# Editing a helical minibinder against a bacterial oxidoreductase

The target was a bacterial oxidoreductase, or possibly one domain of it.

Target sequence: MADQILKGEQVVADDWSFLGSEEPLPNTAQPLVFEYGRWLEQHDQCIDYPGPKGLALANTDSLSQLVPDLDLLQLICIDFPAPGDGRGYSLARILRERYDYRGELRAVGEVQLDQLYLLRRVGFNAFALPANQQVSDAAKYLKPFSASYQK

The binder was a miniprotein of 72 residues.

Starting sequence: QVETLLEAVRELIKIFESSDDDDHDEMYAAAFKLVRAVRRQLEESEDPEEIKQYEHIEDILYDLFDRLIDRN

Predicted starting complex, target first:
Amino acid sequence: MADQILKGEQVVADDWSFLGSEEPLPNTAQPLVFEYGRWLEQHDQCIDYPGPKGLALANTDSLSQLVPDLDLLQLICIDFPAPGDGRGYSLARILRERYDYRGELRAVGEVQLDQLYLLRRVGFNAFALPANQQVSDAAKYLKPFSASYQK
Amino acid sequence: QVETLLEAVRELIKIFESSDDDDHDEMYAAAFKLVRAVRRQLEESEDPEEIKQYEHIEDILYDLFDRLIDRN
Repeated sequence: MADQILKGEQVVADDWSFLGSEEPLPNTAQPLVFEYGRWLEQHDQCIDYPGPKGLALANTDSLSQLVPDLDLLQLICIDFPAPGDGRGYSLARILRERYDYRGELRAVGEVQLDQLYLLRRVGFNAFALPANQQVSDAAKYLKPFSASYQK
Repeated sequence: QVETLLEAVRELIKIFESSDDDDHDEMYAAAFKLVRAVRRQLEESEDPEEIKQYEHIEDILYDLFDRLIDRN
């Protein structure tokens, strides 16, 4: 996971830990992000985890099996293998509009500053930027370029 | 150029309006590429009239993007 996350207009520390597919569940209640495959295969163990639960989705994953669990998830991360991949946009919109997901929806992977406004429009409210991006300047990219460029 | 980008946007709008399919993944990707191109022109231009034209194109693209969203 990234050290810093753009959430709303603020840069915050990432409190979530990624649990690898073969890592044992810890005996703590720390916030954990599960892989979707593990979530489906070890469902009872995942939902019984006492801490905050997040889920990592690839942009090709089907949402149909996830719908009953959406209220359990405080975080959903959607991976972008390339900037502007349309499938990640579609997943986010479906989560927000069709399934009314109200938790944190985070764009991760190949996420660049010039995507942030469009990502926000489809329903993302958190962004994990690659290390080579200046997160401190990122909030201005949540607006149309014309508004953020002109001063 | 302004006219080249306008023509590309008009073509994308025609494709959207003629499509009955709710699968818009390729249109989201195309719209993003055009937004990126417009933003590059806005960064490079110092001509107030060009800037105004590119801002207008940007608005059109965001309206299209919202329409794509509403169809899902």

The site on the target was largely helical. One stretch ran from the Pro83–Asp85 loop into a helix bearing Gly86, Arg87, Tyr89, Ser90 and Arg93. A second helix presented Leu118 and Val122 among the charged Asp114 and Arg121, and the C-terminal segment contributed Pro144, Phe145 and their neighbours. The binder faced this surface with its second and third helices.

All structures and outcomes here were computed, with each verdict resting on a predicted interface and none on an experiment. Each variant was built on, and compared with, the template: the highest-ranked design up to that point, initially the starting sequence.

## Variant 1: D59E

Lengthening the binder's Asp59 to glutamate lowered predicted affinity. Neither side chain made a lasting contact from this position on helix 3. Elsewhere, the binder's Asp25 left the target's Gly86, Arg87 and Ser90 and approached the similarly charged Asp85, while binder Asn72 gained a hydrogen bond to Ser90. These distant changes offered no clear explanation.

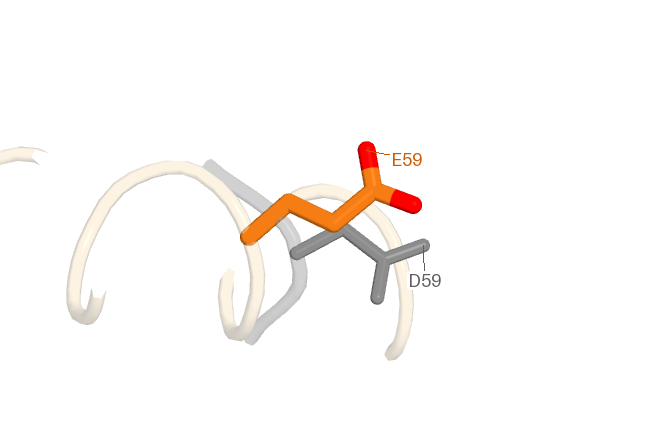
The D59E edit, with no target residue near enough to draw; close-ups show the old side chain in gray, the new one in orange and target residues in blue. In every panel, a dashed line is a polar contact in that particular model; the text goes by what most predictions agree on, which may be fewer bonds.

## Variant 2: R36V

The R36V variant ranked lower. Arg36, on binder helix 2, had formed a salt bridge with the target's Asp114, which the short, uncharged valine only grazed. Binder Phe32 also lost touch with Asp114. The missing charge pair was the likely cost.

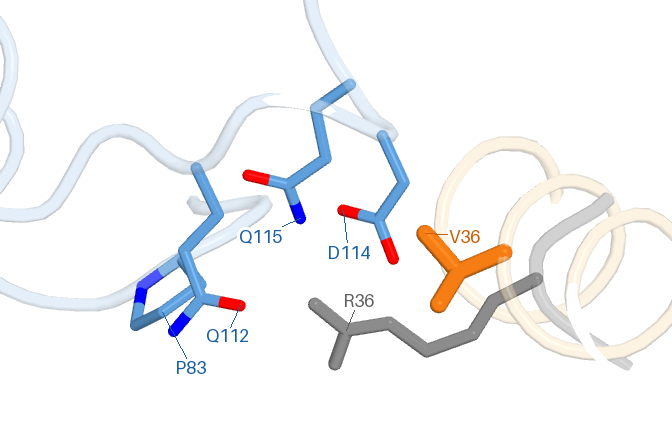
R36V beside the target's Pro83, Gln112, Asp114 and Gln115.

## Variant 3: F32R

Replacing Phe32 on helix 2 with arginine was predicted to be severely damaging. The ring had rested against the target's Pro83, Gly84, Asp114, Gln115 and Leu118, and the variant could not be placed reliably on the target. Even with an aspartate nearby, a flexible cation was apparently a poor substitute for a broad nonpolar face.

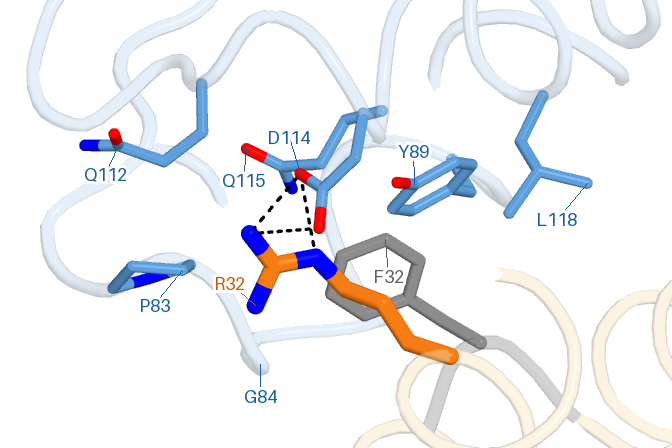
F32R with the target's Pro83, Gly84, Asp114, Gln115 and Leu118.

## Variant 4: F65R

With F65R, on helix 3, predicted affinity fell steeply. Phe65 had lain among the target's Tyr89, Leu118, Arg121 and Val122. No dependable binding geometry emerged for the variant, plausibly because it put a positive charge into a mostly hydrophobic patch already bordered by an arginine.

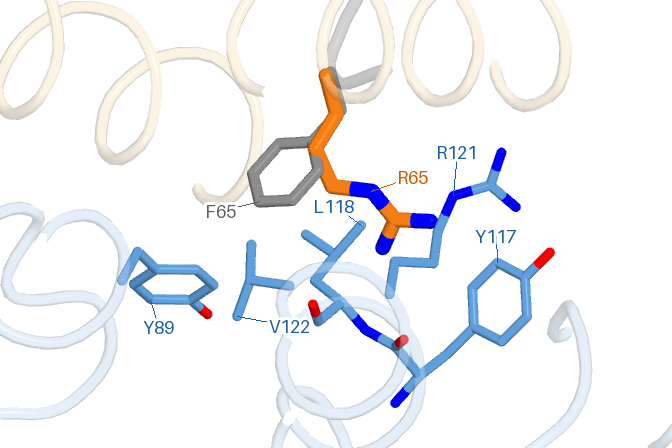
F65R, laid onto the earlier design's pose, with the target's Tyr89, Leu118, Arg121 and Val122.

## Variant 5: F32L, L42Q and E58F

Together, F32L, L42Q and E58F came out behind in the prediction. The edits shrank the side chain facing the target's Pro83 and Leu118, made polar a leucine that had touched target Phe145, and removed a glutamate hydrogen-bonded to the Phe145 backbone. The modelled complex was too uncertain to show new contacts, and no single edit could be blamed.

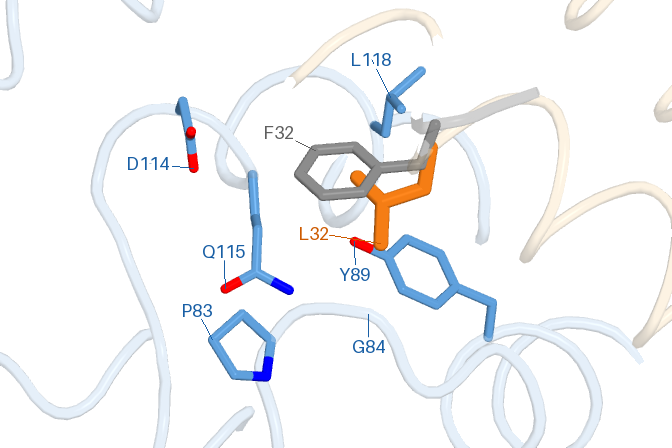
F32L near the target's Pro83, Gly84, Gln115 and Leu118.

## Variant 6: I69Y

Tyrosine in place of Ile69, late in helix 3, ranked lower. The isoleucine had fitted against the target's Arg93, Arg121 and Val122. Tyrosine kept Arg93 and Val122, added a backbone hydrogen bond to Arg93 and reached Glu97, but lost Arg121. A compact branched side chain may have suited this space better, although the contacts did not settle the matter.

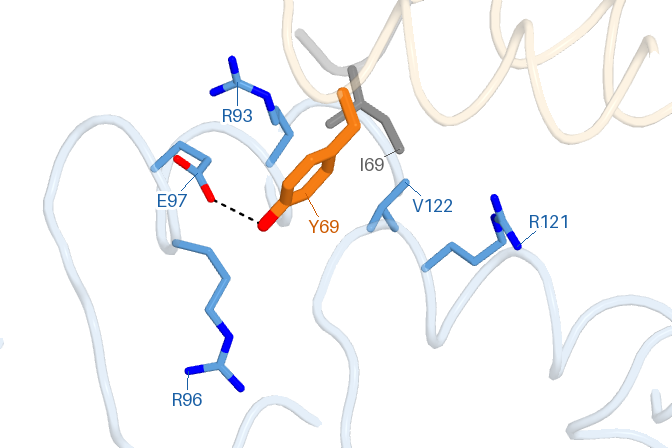
I69Y with the target's Arg93, Glu97, Arg121 and Val122.

## Variant 7: D25S, F65L and N72H

Predicted affinity fell when D25S, F65L and N72H were combined. The binder shifted on the target. Ser25 gave up the aspartate's contacts with target Gly86, Arg87 and Ser90, Leu65 retained only Leu118 of the patch that phenylalanine had covered, and the terminal His72 merely brushed Arg87 and Ser90. Binder Val35 also left Leu118. Thinner hydrophobic packing was a reasonable, though unisolated, cause.

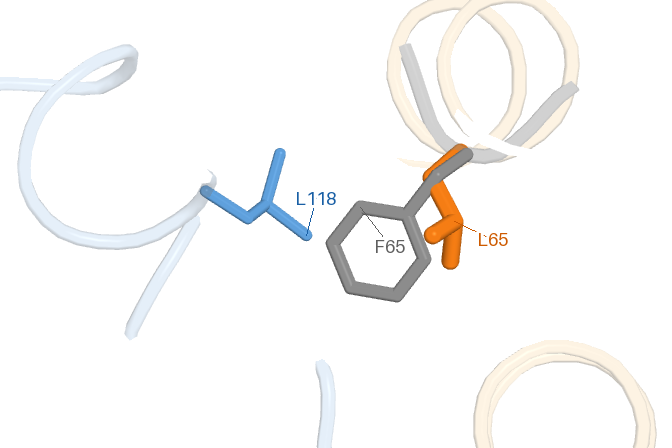
F65L and the target's Leu118, with the old binder laid onto the new pose.

## Variant 8: D66N

The D66N edit on helix 3 was predicted to be damaging. Asp66 had formed a salt bridge with the target's Arg121, and asparagine replaced it with a hydrogen bond. Because the two side chains are nearly identical in shape, the result pointed to the value of the negative charge.

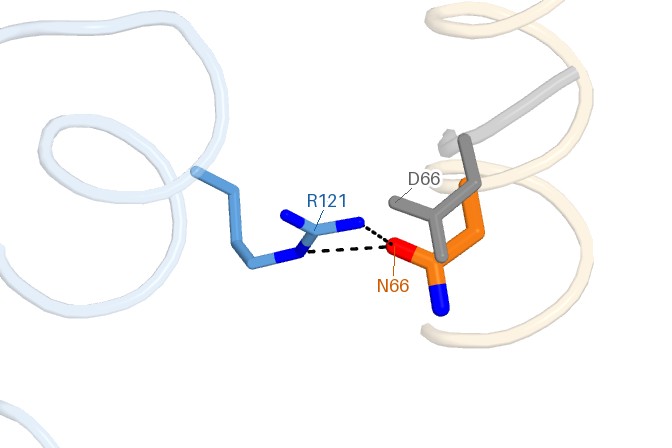
D66N opposite the target's Arg121.

## Variant 9: E58A

Trimming Glu58 on helix 3 to alanine gave a lower-ranked design. The glutamate had hydrogen-bonded to the backbone of the target's Phe145, whereas a methyl group could offer only a glancing contact. Binder Asp25 also moved as in variant 1, but the lost hydrogen bond was the more direct explanation.

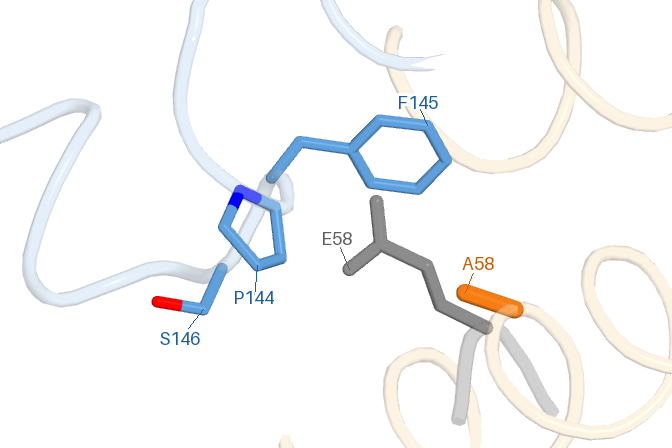
E58A beside the target's Pro144, Phe145 and Ser146.

## Variant 10: Y28F, F32R and D66E

The combination of Y28F, F32R and D66E finished far behind in the prediction. In the template, Tyr28 had touched the target's Tyr89 and Ser90, Phe32 had covered Pro83 and Leu118, and Asp66 had paired with Arg121. The variant had no trustworthy placement. Since F32R alone had produced a similar collapse, little could be learned about its companions.

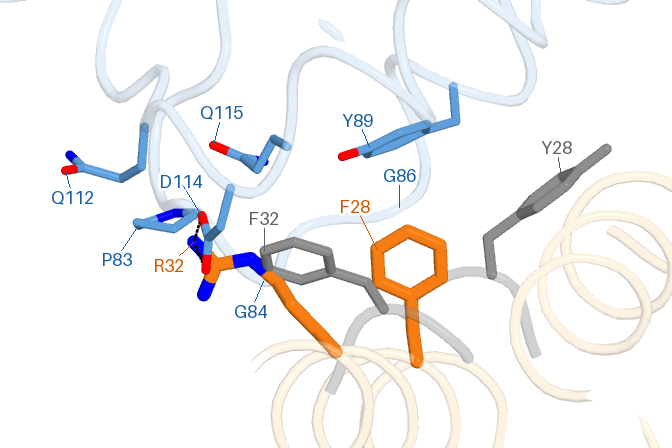
F32R and Y28F with the target's Pro83, Gly84, Gly86, Tyr89 and Asp114.

## Variant 11: Y28F, L42Y and D59E

The combination of Y28F, L42Y and D59E came out ahead in the prediction and became the template. On helix 2, Phe28, lacking the hydroxyl, kept the target's Tyr89 and exchanged Ser90 for Gly84, Asp85 and Gly86, where the glycines leave backbone open to a flat ring.

Farther along that helix, Leu42 had touched only the target's Phe145. Tyr42 also reached Ser146, Tyr149 and Lys151, forming hydrogen bonds involving the backbone at Tyr149 and Lys151. Binder Arg39 and Glu43 gained contacts with target Tyr141 and Lys151, respectively. Glu59 still had no steady partner, and D59E alone had ranked lower, so the aromatic edits were the likelier contributors. Their shares could not be separated.

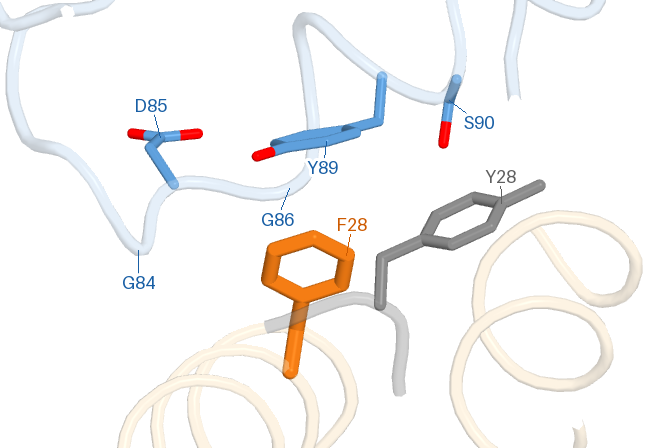
Y28F with the target's Gly84, Asp85, Gly86, Tyr89 and Ser90.

## Variant 12: E58Y

On the new template, E58Y reduced predicted affinity. Glu58 now hydrogen-bonded to the backbone of the target's Phe145 and Ser146, and to the Ser146 side chain. Tyrosine simply lay against Phe145, and binder Tyr42 lost part of its hold on Ser146 and Tyr149. Ring contact apparently did not compensate for the polar network.

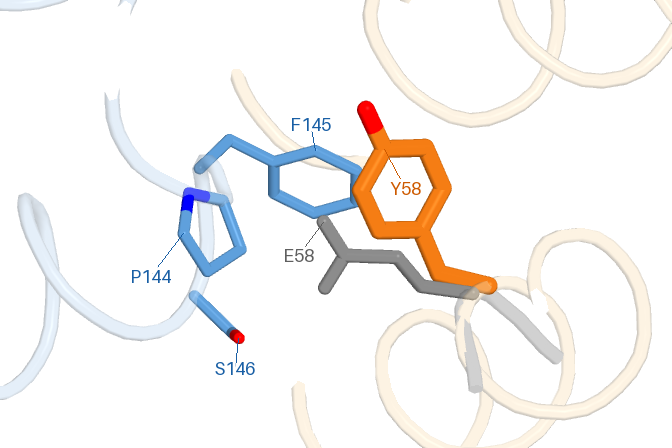
E58Y beside the target's Pro144, Phe145 and Ser146.

## Variant 13: R36S

Serine at position 36 ranked below the template's arginine. It still hydrogen-bonded to the target's Asp114, but the salt bridge and the packing of the long side chain were gone. Taken with R36V, this suggested that Asp114 was best met by a positive charge with some reach.

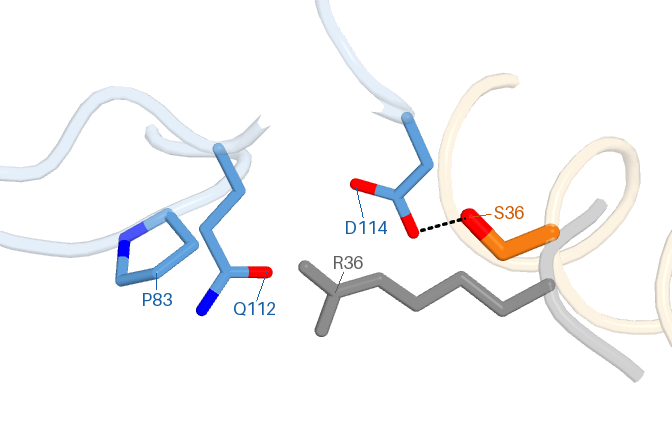
R36S near the target's Pro83, Gln112 and Asp114.

## Variant 14: N72Y

Predicted affinity rose with N72Y, and the edit was carried forward. Asn72, the binder's last residue, had made a hydrogen bond to the target's Ser90. Tyrosine instead lay across Gly86, Arg87 and Ser90. At this edge of the site, covering the helix surface with a ring seemed to be worth more than the small polar contact.

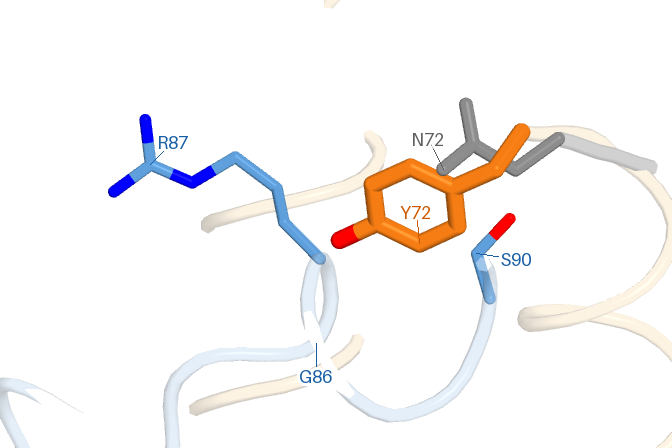
N72Y against the target's Gly86, Arg87 and Ser90.

## Variant 15: V35Y

The V35Y edit on helix 2 was predicted to be strongly advantageous and joined the template. Val35 had by now only a marginal contact with the target's Phe145. The larger tyrosine reached both Leu118 and Phe145, probably filling a gap between the central helix and the C-terminal segment. The gain came even though binder Asp25 moved close to the target's like-charged Asp85.

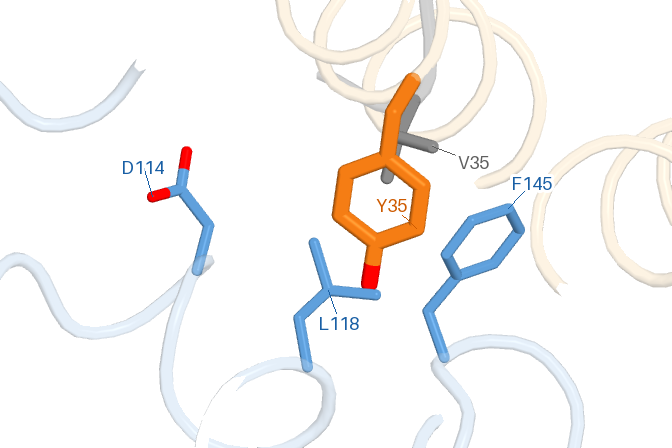
V35Y with the target's Asp114, Leu118 and Phe145.

## Variant 16: E58Y

Introduced into the template carrying Tyr35 and Tyr72, E58Y ranked lower. The glutamate's hydrogen bonds to the target's Phe145 and Ser146 again gave way to simple contact with Phe145. Binder Tyr35 and Arg39 both lost that residue, suggesting that the added ring also disturbed its neighbours' packing.

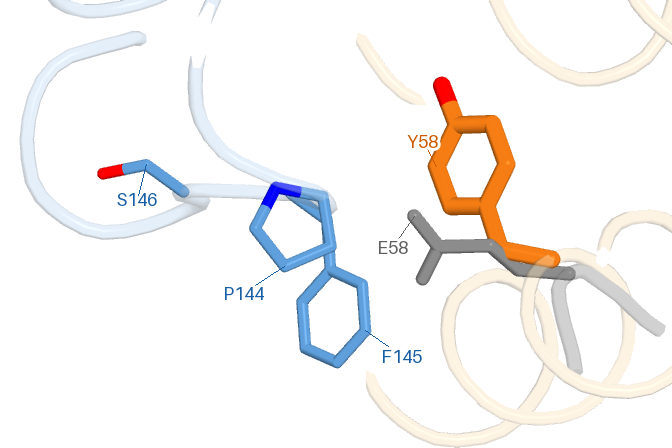
E58Y in the later template, with the target's Pro144, Phe145 and Ser146.

## Variant 17: Y35Q, E58L and Y62F

Predicted affinity dropped sharply with Y35Q, E58L and Y62F. Gln35 kept the target's Leu118 and hydrogen-bonded to the Asp114 backbone, but no longer reached Phe145. Leu58 touched Phe145 without the glutamate's hydrogen bonds. On helix 3, Phe62 retained target Tyr117, Leu118 and Pro144 but lost Arg121. The changes at 35 and 58 agreed with earlier single edits as probable causes, while the effect of Y62F remained unresolved.

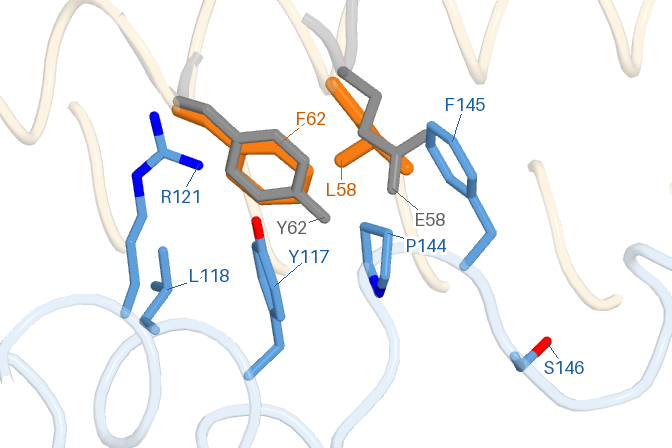
Y62F and E58L with the target's Tyr117, Leu118, Arg121, Pro144 and Phe145.

## Variant 18: F32Y, F65Q and D66E

The variant bearing F32Y, F65Q and D66E ranked lower. Tyr32 gained a hydrogen bond to the target's Asp114 but lost Leu118, as did binder Tyr35 and Tyr62, although Phe28 picked it up. Gln65 still touched Leu118, now with a polar side chain, and Glu66 preserved the salt bridges that aspartate made to target Arg93 and Arg121. Poorer burial of Leu118 was a plausible cause that could not be assigned to one edit.

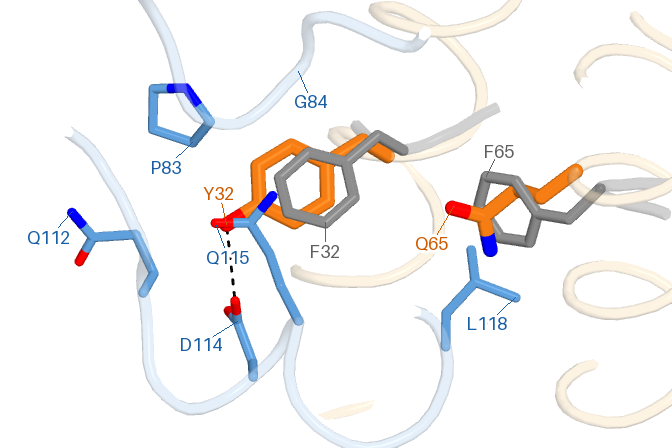
F32Y and F65Q with the target's Pro83, Gly84, Asp114, Gln115 and Leu118.

## Variant 19: E58R

Reversing the charge at position 58 with E58R was predicted to be damaging. Arginine lay against the target's Pro144 and Phe145 and still hydrogen-bonded to the Phe145 backbone, but the bonds to Ser146 disappeared. Binder Tyr42 and Glu43 also released target Lys151. As with alanine and tyrosine, the result suggested that this turn of the target preferred a carboxylate, which can accept hydrogen bonds from backbone amides.

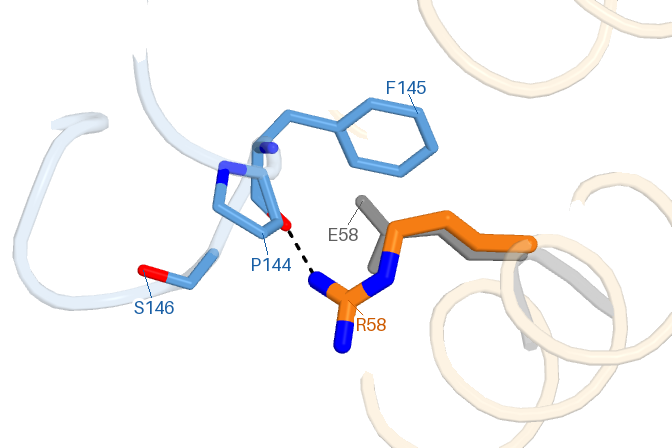
E58R beside the target's Pro144, Phe145 and Ser146.

## The final design

The best design was variant 15, which carried Y28F, V35Y, L42Y, D59E and N72Y. It ranked far above the starting design, and its interface was predicted with confidence.

Final sequence: QVETLLEAVRELIKIFESSDDDDHDEMFAAAFKLYRAVRRQYEESEDPEEIKQYEHIEEILYDLFDRLIDRY

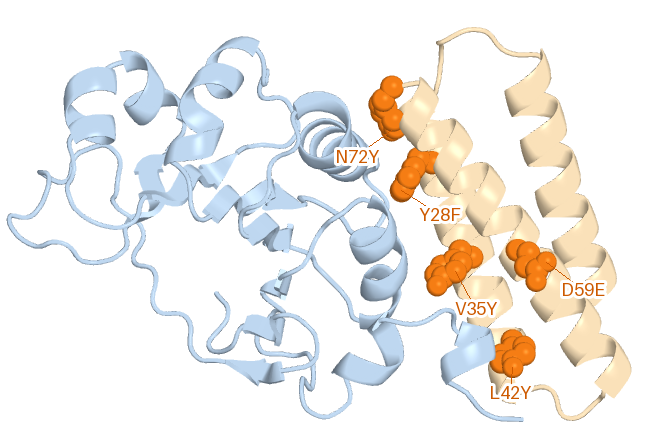
The whole final complex, with the target in pale blue, the binder in pale orange and the side chains that differ from the start as orange spheres.

## What the predictions favored

The predictions favored an aromatic core around the target's Leu118, supplied by binder Phe32, Tyr35, Tyr62 and Phe65. Tyr35, which also reached Phe145, gave the largest single-edit gain, while Tyr62 was never tested alone. Rings also suited the margins: Tyr72 over the target's Gly86, Arg87 and Ser90 and, with evidence only in combination, Phe28 against the glycine-rich stretch and Tyr42 along the C-terminal tail.

Around that core, the preferred binder side chains were charged: arginine at 36 for the target's Asp114, an acid at 66 for Arg93 and Arg121, and glutamate at 58 for the Phe145–Ser146 backbone.

The changes to avoid, by these predictions, were above all arginine at 32 or 65, followed by neutralizing 36 or 66 and replacing Glu58. Added bulk helped only in some places, since tyrosine ranked below both Glu58 and the compact Ile69.